Scientist: The target is a bacterial L-rhamnose mutarotase: MQKFGQVIRLKPEHYDEYVKAHAEVWPEVLAQIKASHIQNYSIFHHDGLLFAYFEYVGHDFEGDMAAMAADPITQKWWAWMKPMQQPLPEAGEAWWQNMEQVFELN

The starting antibody Fv is: VH: EVQLVESGGGLVQPGGSLRLSCAASGYLSKLPYLNWVRQAPGKGLEWVGWIAPVKGETTYAADFKRRFTFSLDTSKSTAYLQMNSLRAEDTAVYYCAKTPTLRFGGAGGEDVWGQGTLVTVSS VL: DIQLTQSPSSLSASVGDRVTITCSASQDILGLLNWYQQKPGKAPKVLIYFASYLYSGVPSRFSGSGSGTDFTLTISSLQPEDFATYYCQQYYGEPITFGQGTKVEIK

In silico complex, binder last:
Amino acid sequence: MQKFGQVIRLKPEHYDEYVKAHAEVWPEVLAQIKASHIQNYSIFHHDGLLFAYFEYVGHDFEGDMAAMAADPITQKWWAWMKPMQQPLPEAGEAWWQNMEQVFELN
Amino acid sequence: EVQLVESGGGLVQPGGSLRLSCAASGYLSKLPYLNWVRQAPGKGLEWVGWIAPVKGETTYAADFKRRFTFSLDTSKSTAYLQMNSLRAEDTAVYYCAKTPTLRFGGAGGEDVWGQGTLVTVSS
Amino acid sequence: DIQLTQSPSSLSASVGDRVTITCSASQDILGLLNWYQQKPGKAPKVLIYFASYLYSGVPSRFSGSGSGTDFTLTISSLQPEDFATYYCQQYYGEPITFGQGTKVEIK
Repeated sequence: MQKFGQVIRLKPEHYDEYVKAHAEVWPEVLAQIKASHIQNYSIFHHDGLLFAYFEYVGHDFEGDMAAMAADPITQKWWAWMKPMQQPLPEAGEAWWQNMEQVFELN
Repeated sequence: EVQLVESGGGLVQPGGSLRLSCAASGYLSKLPYLNWVRQAPGKGLEWVGWIAPVKGETTYAADFKRRFTFSLDTSKSTAYLQMNSLRAEDTAVYYCAKTPTLRFGGAGGEDVWGQGTLVTVSS
Repeated sequence: DIQLTQSPSSLSASVGDRVTITCSASQDILGLLNWYQQKPGKAPKVLIYFASYLYSGVPSRFSGSGSGTDFTLTISSLQPEDFATYYCQQYYGEPITFGQGTKVEIK
């Protein structure tokens, strides 16, 4: 199992739209996330930043991400979501910035 | 980084069959989609279809659905396009391509095209 | 099928000119559109993906804009190496479709 903590900026004019959309995420998007072996996926907001946590329990991360990207409904969901977000400068080509895990209690 | 090289093009008679290969330098099985795109001499680009290797799904443009079949041999990192019942209007350069789409984490995907392979359907 | 109509079909321009090419989709495609450059005898290369994102290594004189059904590729200062045919391509719906192409000739 791999744990991911990620951060990205949410454009302030899109806050209400983003939160409303995530209260009722499209069922096909949720099904694809689960099919790609992602669990315990949460997104938190504070001061214009989105913090995501999720766990990956598959055996082929690259393949499972490829399967997610091959889902036409997920492509449409991302086409709606990504314009509301702003990558942090240090993220480089990664959209979400991966954060260092500094503590774990099992 | 993935590189793509098409092969198997050549001259074939109408009604004939031909199998094109798309050899990849990386893992084909980790691509969201692999496209087949063709271009008749002096004409625009035409999408033939795609294969989603991980999901095991194939989609064909309507005109090719009954005559063309995609397959994948992951052990050889090679995709195939089987073309049957060929017609003169199938004369084209055939490309395999990975084109940018949105991703979960990161910018768009990579843009990688093969050099193309010419298929000529003529008596 | 989603039809993409490019305008103009061809144009001639001088080095340094601003060039604008449009692509109109027959329905809303949510910005799921790429722009390609193709030179004679070569495979296409992407310039812009997701309507407005510049692909890595592409010169900054290229830009894309638009949303919904109407999209634009702009070359801010045409260079001799920009002689090519340009295609838009949507990936909102299957089948994937291309515009008919726009040939840019350098005078």

Where does it sit?

Colleague: Numbering sequentially along each chain, it covers the target's helical stretches around E62 to A70 and Q75 to P83, plus loop residues including D60 and W95. Heavy F104 rests among target Y41, F54, M65, M68 and W78. All structures and outcomes here are computed, not measured.

Scientist: Heavy L31 grazes target A66. Rate L31I: helps, hurts, or neutral?

Colleague: It is predicted to hurt badly, leaving no reliable pose. So faint a contact doesn't explain that; perhaps branching near the backbone disturbs the loop.

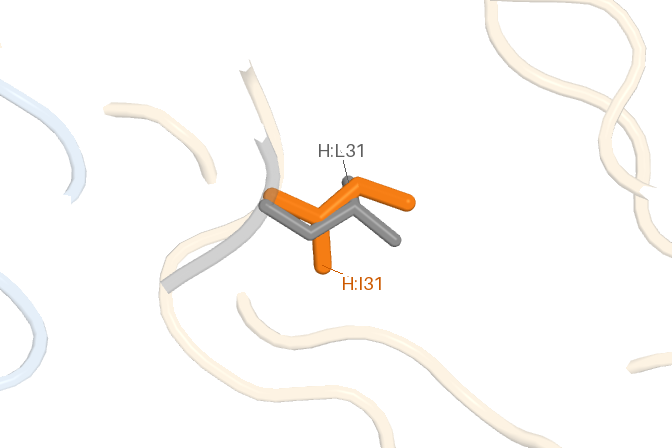
Heavy L31I, with no target residue near enough to draw; close-ups show old side chains gray, new ones orange and target residues blue. Throughout, dashed lines are the polar contacts of just the one model drawn; some don't hold up in repeat predictions, and the text doesn't count them.

Scientist: Heavy V54 lies against target G63 and A67. Does V54L weaken or strengthen the association?

Colleague: It weakens it greatly in the prediction. Leucine keeps both contacts, but heavy K55 leaves A67. The longer side chain may fit poorly against this flat helix face.

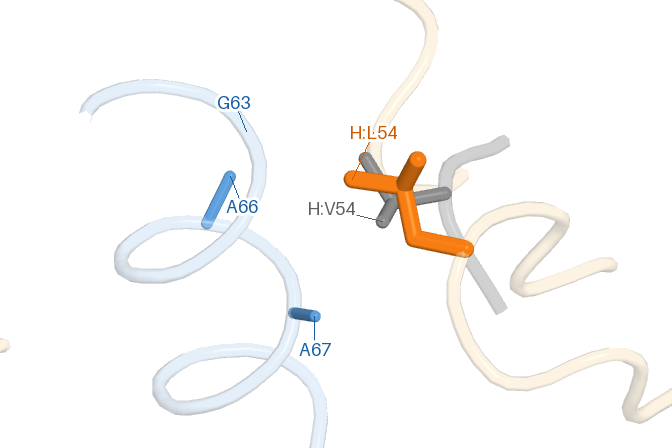
Heavy V54L beside target G63, A66 and A67.

Scientist: Heavy P32 covers target A66, A69 and A70, and heavy Y33 hydrogen-bonds to A70's backbone. Light Y53 touches target W95, and light Y91 brushes Q75. Is heavy P32K/Y33V with light Y53I/Y91T worth synthesizing for tighter binding?

Colleague: No, predicted binding is far worse, with no dependable placement. Lysine seems ill suited to an alanine patch, but no replacement is isolated.

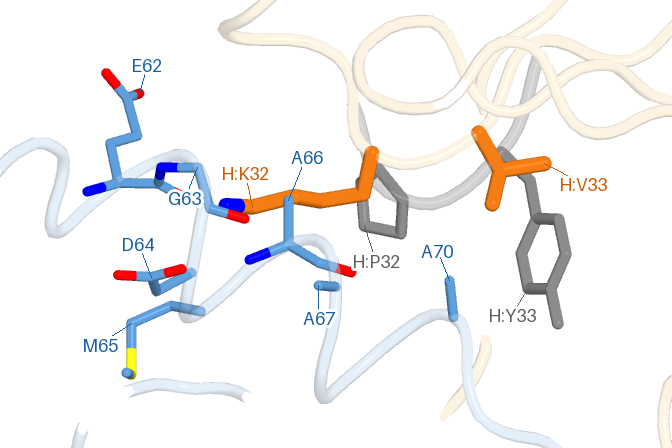
Heavy P32K/Y33V overlaid on the earlier pose, near target A66, A67 and A70.

Scientist: Heavy L102 contacts target Q75, W78, A79 and K82. Rate heavy V54M/L102F with light Y53R/Y91T, which also revisits three positions.

Colleague: It hurts heavily in the model, and the pose shifts. Heavy F102 misses A79, heavy M54 only skims A67, and light R53 approaches target K82. Poorer packing and charge repulsion may both contribute.

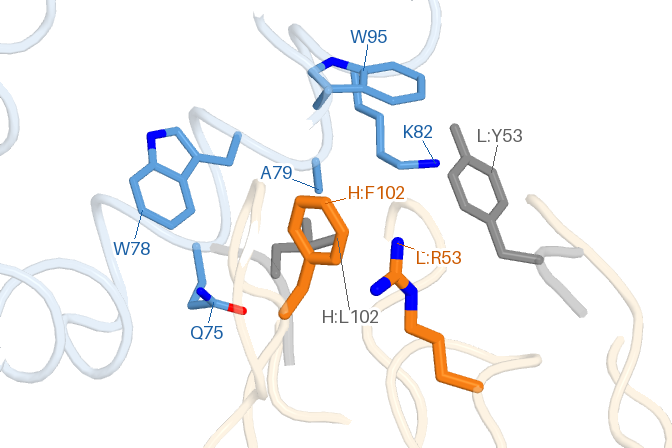
Heavy L102F and light Y53R near target W78, A79, K82 and W95.

Scientist: Heavy R103's backbone bonds to target K82. Light L30 touches target K76, light F50 covers A79 and P83, and light S56 grazes E93. Does heavy R103F with light L30S/F50L/S56R weaken or strengthen binding?

Colleague: Predicted binding weakens sharply, and no trustworthy pose emerges. Shrinking two light-chain packing residues may matter, though the effects can't be separated.

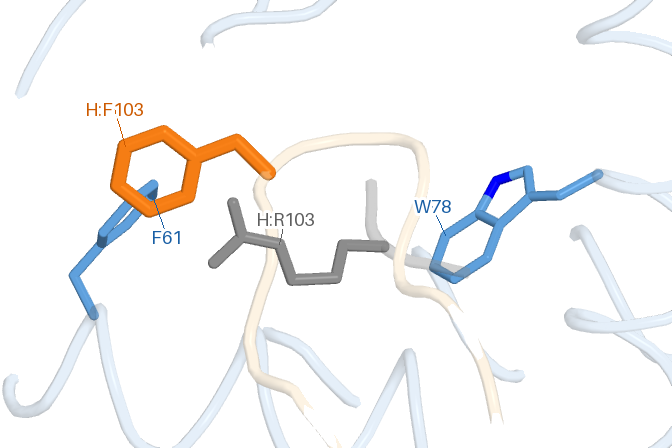
Heavy R103F overlaid on the earlier pose, with target F61 and W78.

Scientist: Heavy K55 reaches target Q32, A67, A70 and D71, heavy F104 fills its pocket, and light Y92 leans on target K76. Is heavy K55V/F104Q with light Y91W/Y92N worth making?

Colleague: No, it is expected to bind far worse, without a settled pose. Polar glutamine plausibly suits that greasy pocket poorly, but it isn't tested alone.

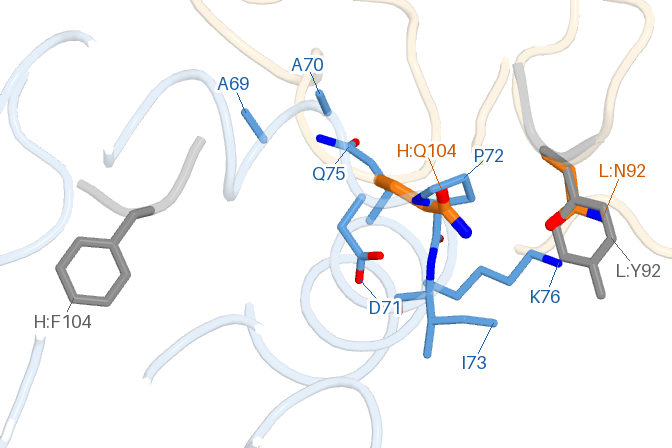
Heavy F104Q and light Y92N overlaid on the earlier pose, near target Q75 and K76.

Scientist: Light L32 rests on target A79, while the other positions here make only glancing contacts. Rate heavy L31P with light L32I/S56G/Y91F.

Colleague: It hurts severely in the prediction, again without a reliable pose. Heavy L31 may be sensitive to replacement, but the contacts don't identify a cause.

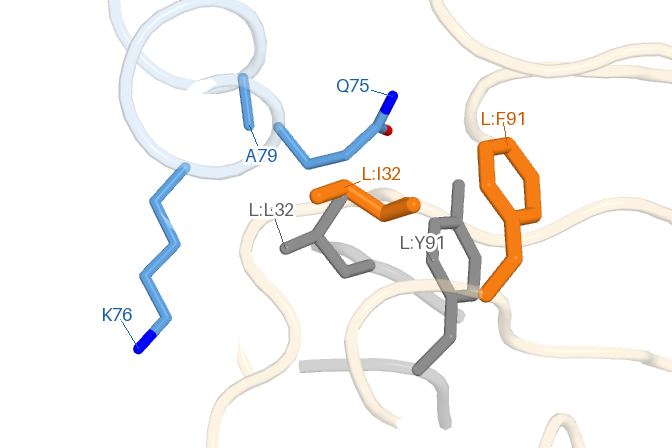
Light L32I/Y91F near target Q75, K76 and A79.

Scientist: Does light Y92N alone, replacing the ring against target K76, weaken or strengthen the association?

Colleague: It weakens it greatly, as computed. Asparagine makes no lasting contact, although heavy F104 gains target I38. A ring probably covers lysine's hydrocarbon stem better.

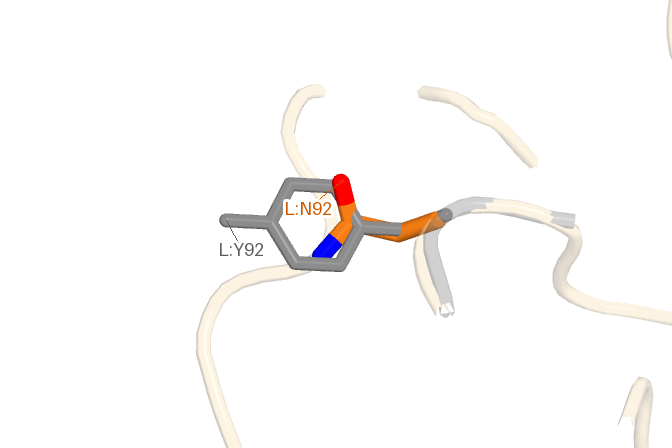
Light Y92N with the old binder overlaid on the new pose, and no target residue near enough to draw.

Scientist: Heavy A52 just reaches target A70. Is A52V worth synthesizing?

Colleague: Yes, it is predicted to bind better and becomes the running best. Valine packs against A70, apparently filling a small gap, while heavy F104 gains target I38 and heavy A107 gains W95. Heavy K55 loses Q32, A70 and its D71 salt bridge, so those look dispensable.

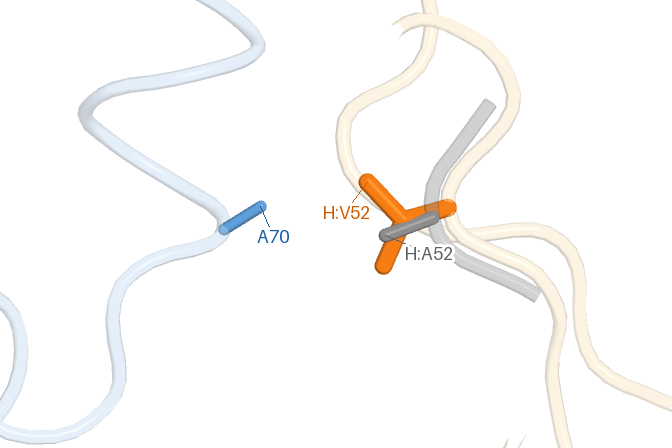
Heavy A52V beside target A70.

Scientist: Now heavy V52 touches target A70, heavy G105 bonds backbone to backbone with W95, and heavy A107 lies on W95. With heavy L102 still around target W78, rate heavy V52P/L102M/G105L/A107P.

Colleague: This mutant hurts the prediction badly. Heavy M102 keeps leucine's contacts, L105 meets target W96 and P107 meets E93, but P52 loses A70 and heavy K30 leaves E62. The new contacts apparently don't compensate.

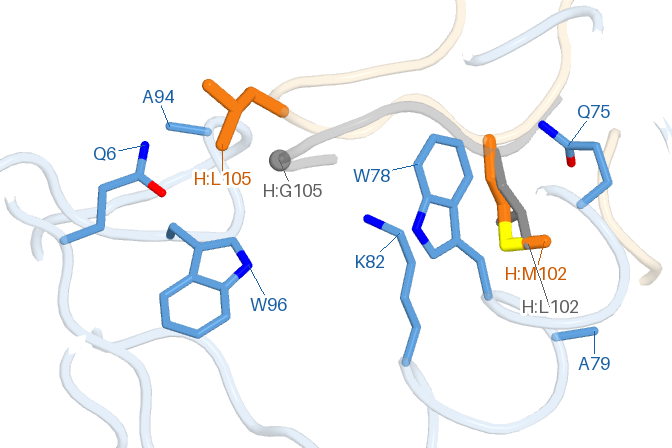
Heavy L102M/G105L near target Q75, W78, K82 and W96.

Scientist: Back on the running best, does heavy G105N, at that backbone link to target W95, weaken or strengthen binding?

Colleague: It strengthens predicted binding and is carried forward. Asparagine hydrogen-bonds to the backbone of target W95 and W96 and packs on W96. Its small amide likely suits the loop's available backbone groups.

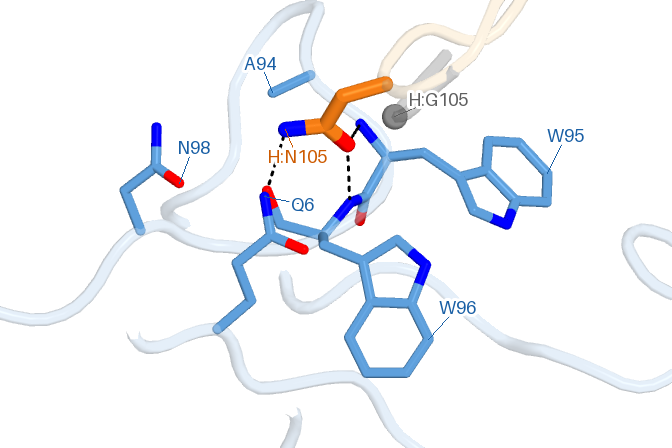
Heavy G105N beside target W95 and W96.

Scientist: Heavy P32 still covers the target's alanines, light F50 its A79 and P83, light Y53 its W95, and light Y92 its K76. Is heavy P32E with light F50Y/Y53W/Y92R worth making?

Colleague: No, modelled binding is far worse, in a different pose. Heavy E32 bonds to target N98, light R92 pairs with D60, and light Y50 and W53 move to A69. Together they seem incompatible with the original fit.

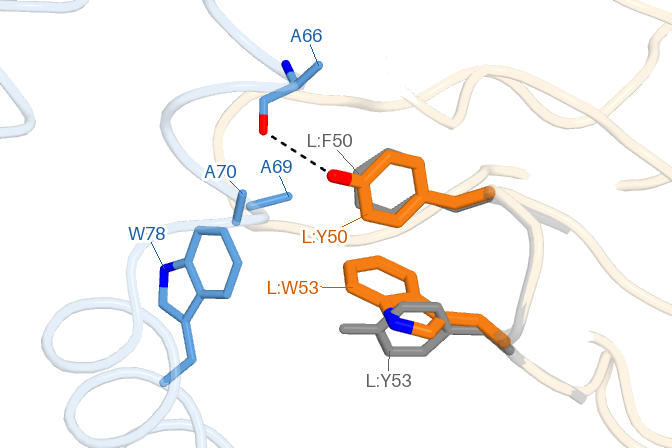
Light F50Y/Y53W near target A66, A69 and A70, with the old binder overlaid on the new pose.

Scientist: Heavy Y33 packs on target A70 and bonds to its backbone. Rate Y33F.

Colleague: Neutral in the prediction, so tyrosine stays. Phenylalanine holds no steady contact, suggesting those interactions add little.

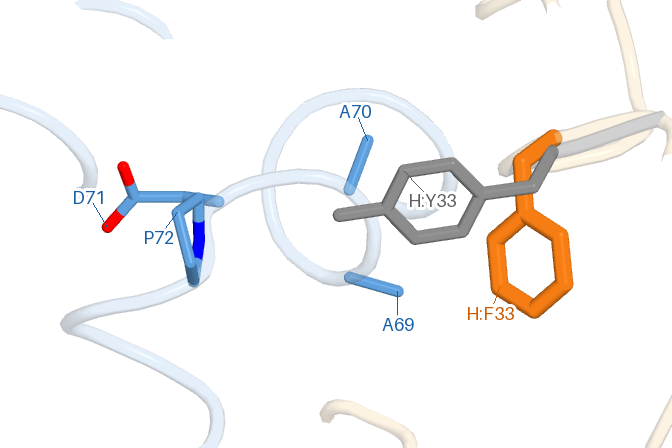
Heavy Y33F near target A70, D71 and P72.

Scientist: Heavy K30 now only packs against target E62. Does K30T weaken or strengthen the association?

Colleague: Neither, as modelled, and it isn't kept. Threonine also touches E62, so lysine's charge seems to contribute little here.

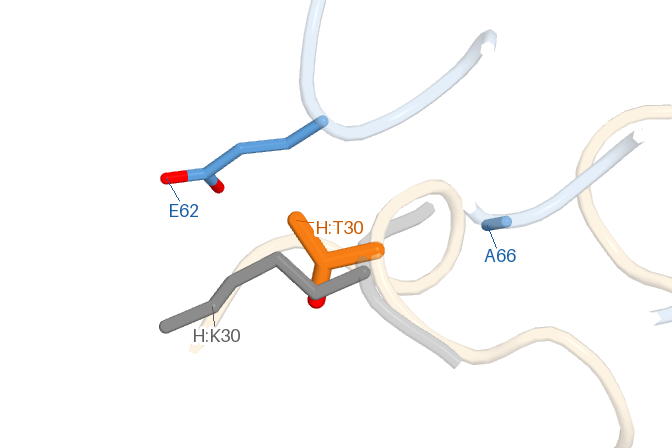
Heavy K30T beside target E62 and A66.

Scientist: Heavy T101 brushes target Q75, while heavy K30, Y33 and R103 meet E62, A70 and K82 respectively. Is heavy K30R/Y33H/T101I/R103T worth synthesizing?

Colleague: Yes, predicted binding improves, making this the running best. Heavy R30 forms salt bridges with target D60 and E62, H33 packs on A70, I101 covers A69 and Q75, and T103 retains the backbone bond to K82. Heavy N105 also gains a backbone link to W95. Charge pairing and added packing may both help, but no single replacement earns the credit.

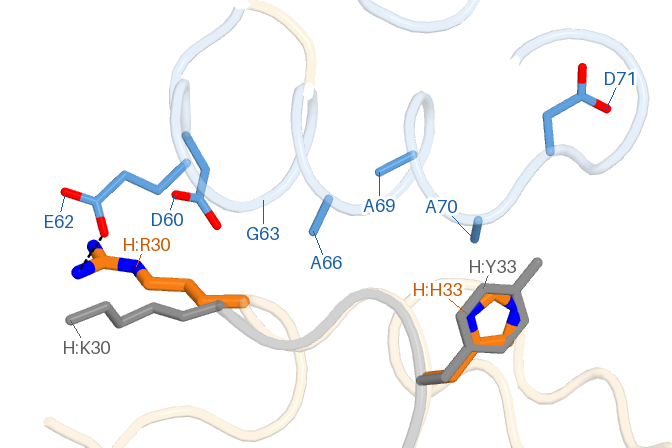
Heavy K30R/Y33H near target D60, E62 and A70.

Scientist: Light Y53 lies against target W95. Rate Y53V.

Colleague: Predicted neutral, and not adopted. Valine loses the contact, which therefore looks expendable.

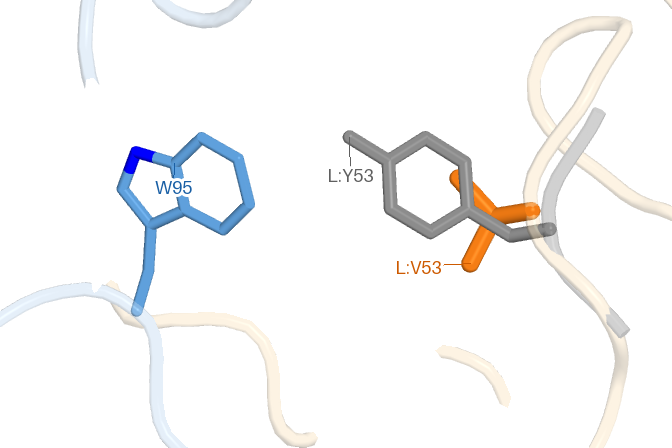
Light Y53V near target W95.

Scientist: Light Y92 still leans on target K76. Does Y92F weaken or strengthen binding?

Colleague: Neither, by prediction, so tyrosine remains. Phenylalanine preserves the packing. Given the asparagine result, the ring seems to matter more than the hydroxyl.

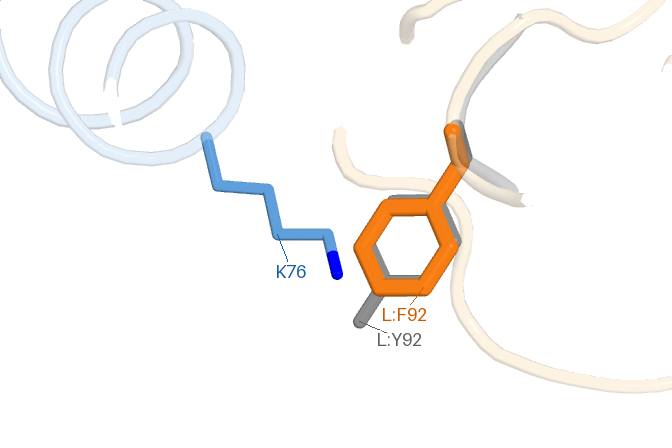
Light Y92F beside target K76.

Scientist: Heavy V54 now touches only target A67. Is V54P worth making?

Colleague: Probably not; predicted binding looks unchanged, and valine stays. Proline contacts target A66 and A67, and heavy K55 regains A67. Compact residues seem to fit where leucine fares poorly.

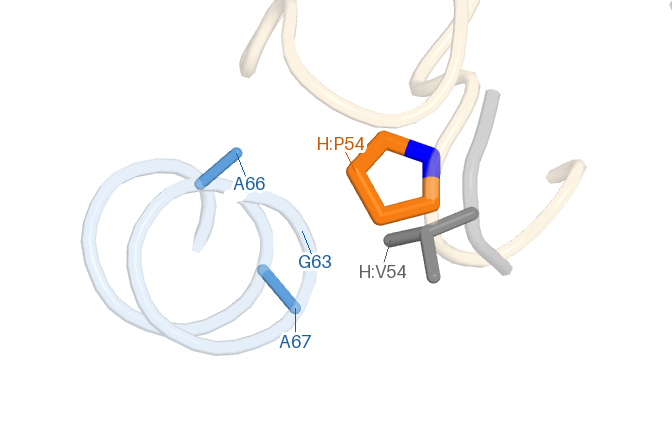
Heavy V54P beside target G63, A66 and A67.

Scientist: Which design comes out best overall?

Colleague: The one carrying heavy K30R/Y33H/A52V/T101I/R103T/G105N and the original light chain. It is predicted to bind far better than the start, with a confidently modelled interface: VH: EVQLVESGGGLVQPGGSLRLSCAASGYLSRLPHLNWVRQAPGKGLEWVGWIVPVKGETTYAADFKRRFTFSLDTSKSTAYLQMNSLRAEDTAVYYCAKTPILTFNGAGGEDVWGQGTLVTVSS VL: DIQLTQSPSSLSASVGDRVTITCSASQDILGLLNWYQQKPGKAPKVLIYFASYLYSGVPSRFSGSGSGTDFTLTISSLQPEDFATYYCQQYYGEPITFGQGTKVEIK

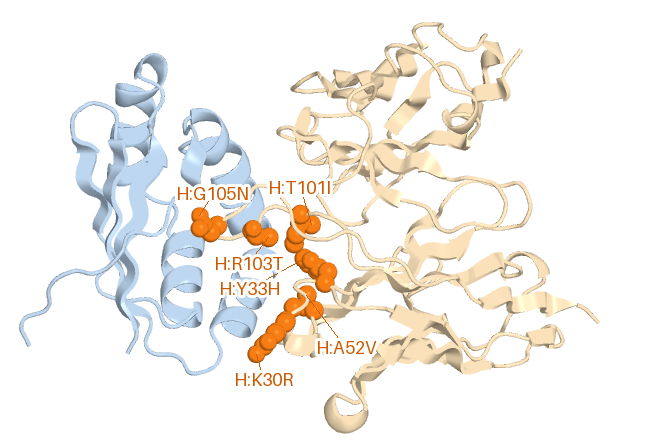
The final complex, target pale blue and binder pale orange, with changed side chains as orange spheres.

Scientist: What does this target want from a binder?

Colleague: The predictions favor compact nonpolar residues against its alanine-rich helix: valine at heavy 52, and valine or proline at 54. They also favor asparagine at heavy 105 for the W95 and W96 backbone, and an aromatic ring at light 92 against K76. Heavy R30, facing the acidic pair, and heavy I101 are supported only as part of a group.

Heavy L102 and F104 form the hydrophobic core around target W78, flanked by heavy P32 and light L30, L32 and F50. Keeping them looks prudent, though none is replaced alone. Heavy 33 and light 53 appear more forgiving. The predictions argue against replacing heavy L31, lengthening heavy 54, removing the ring at light 92, or altering several packing residues at once.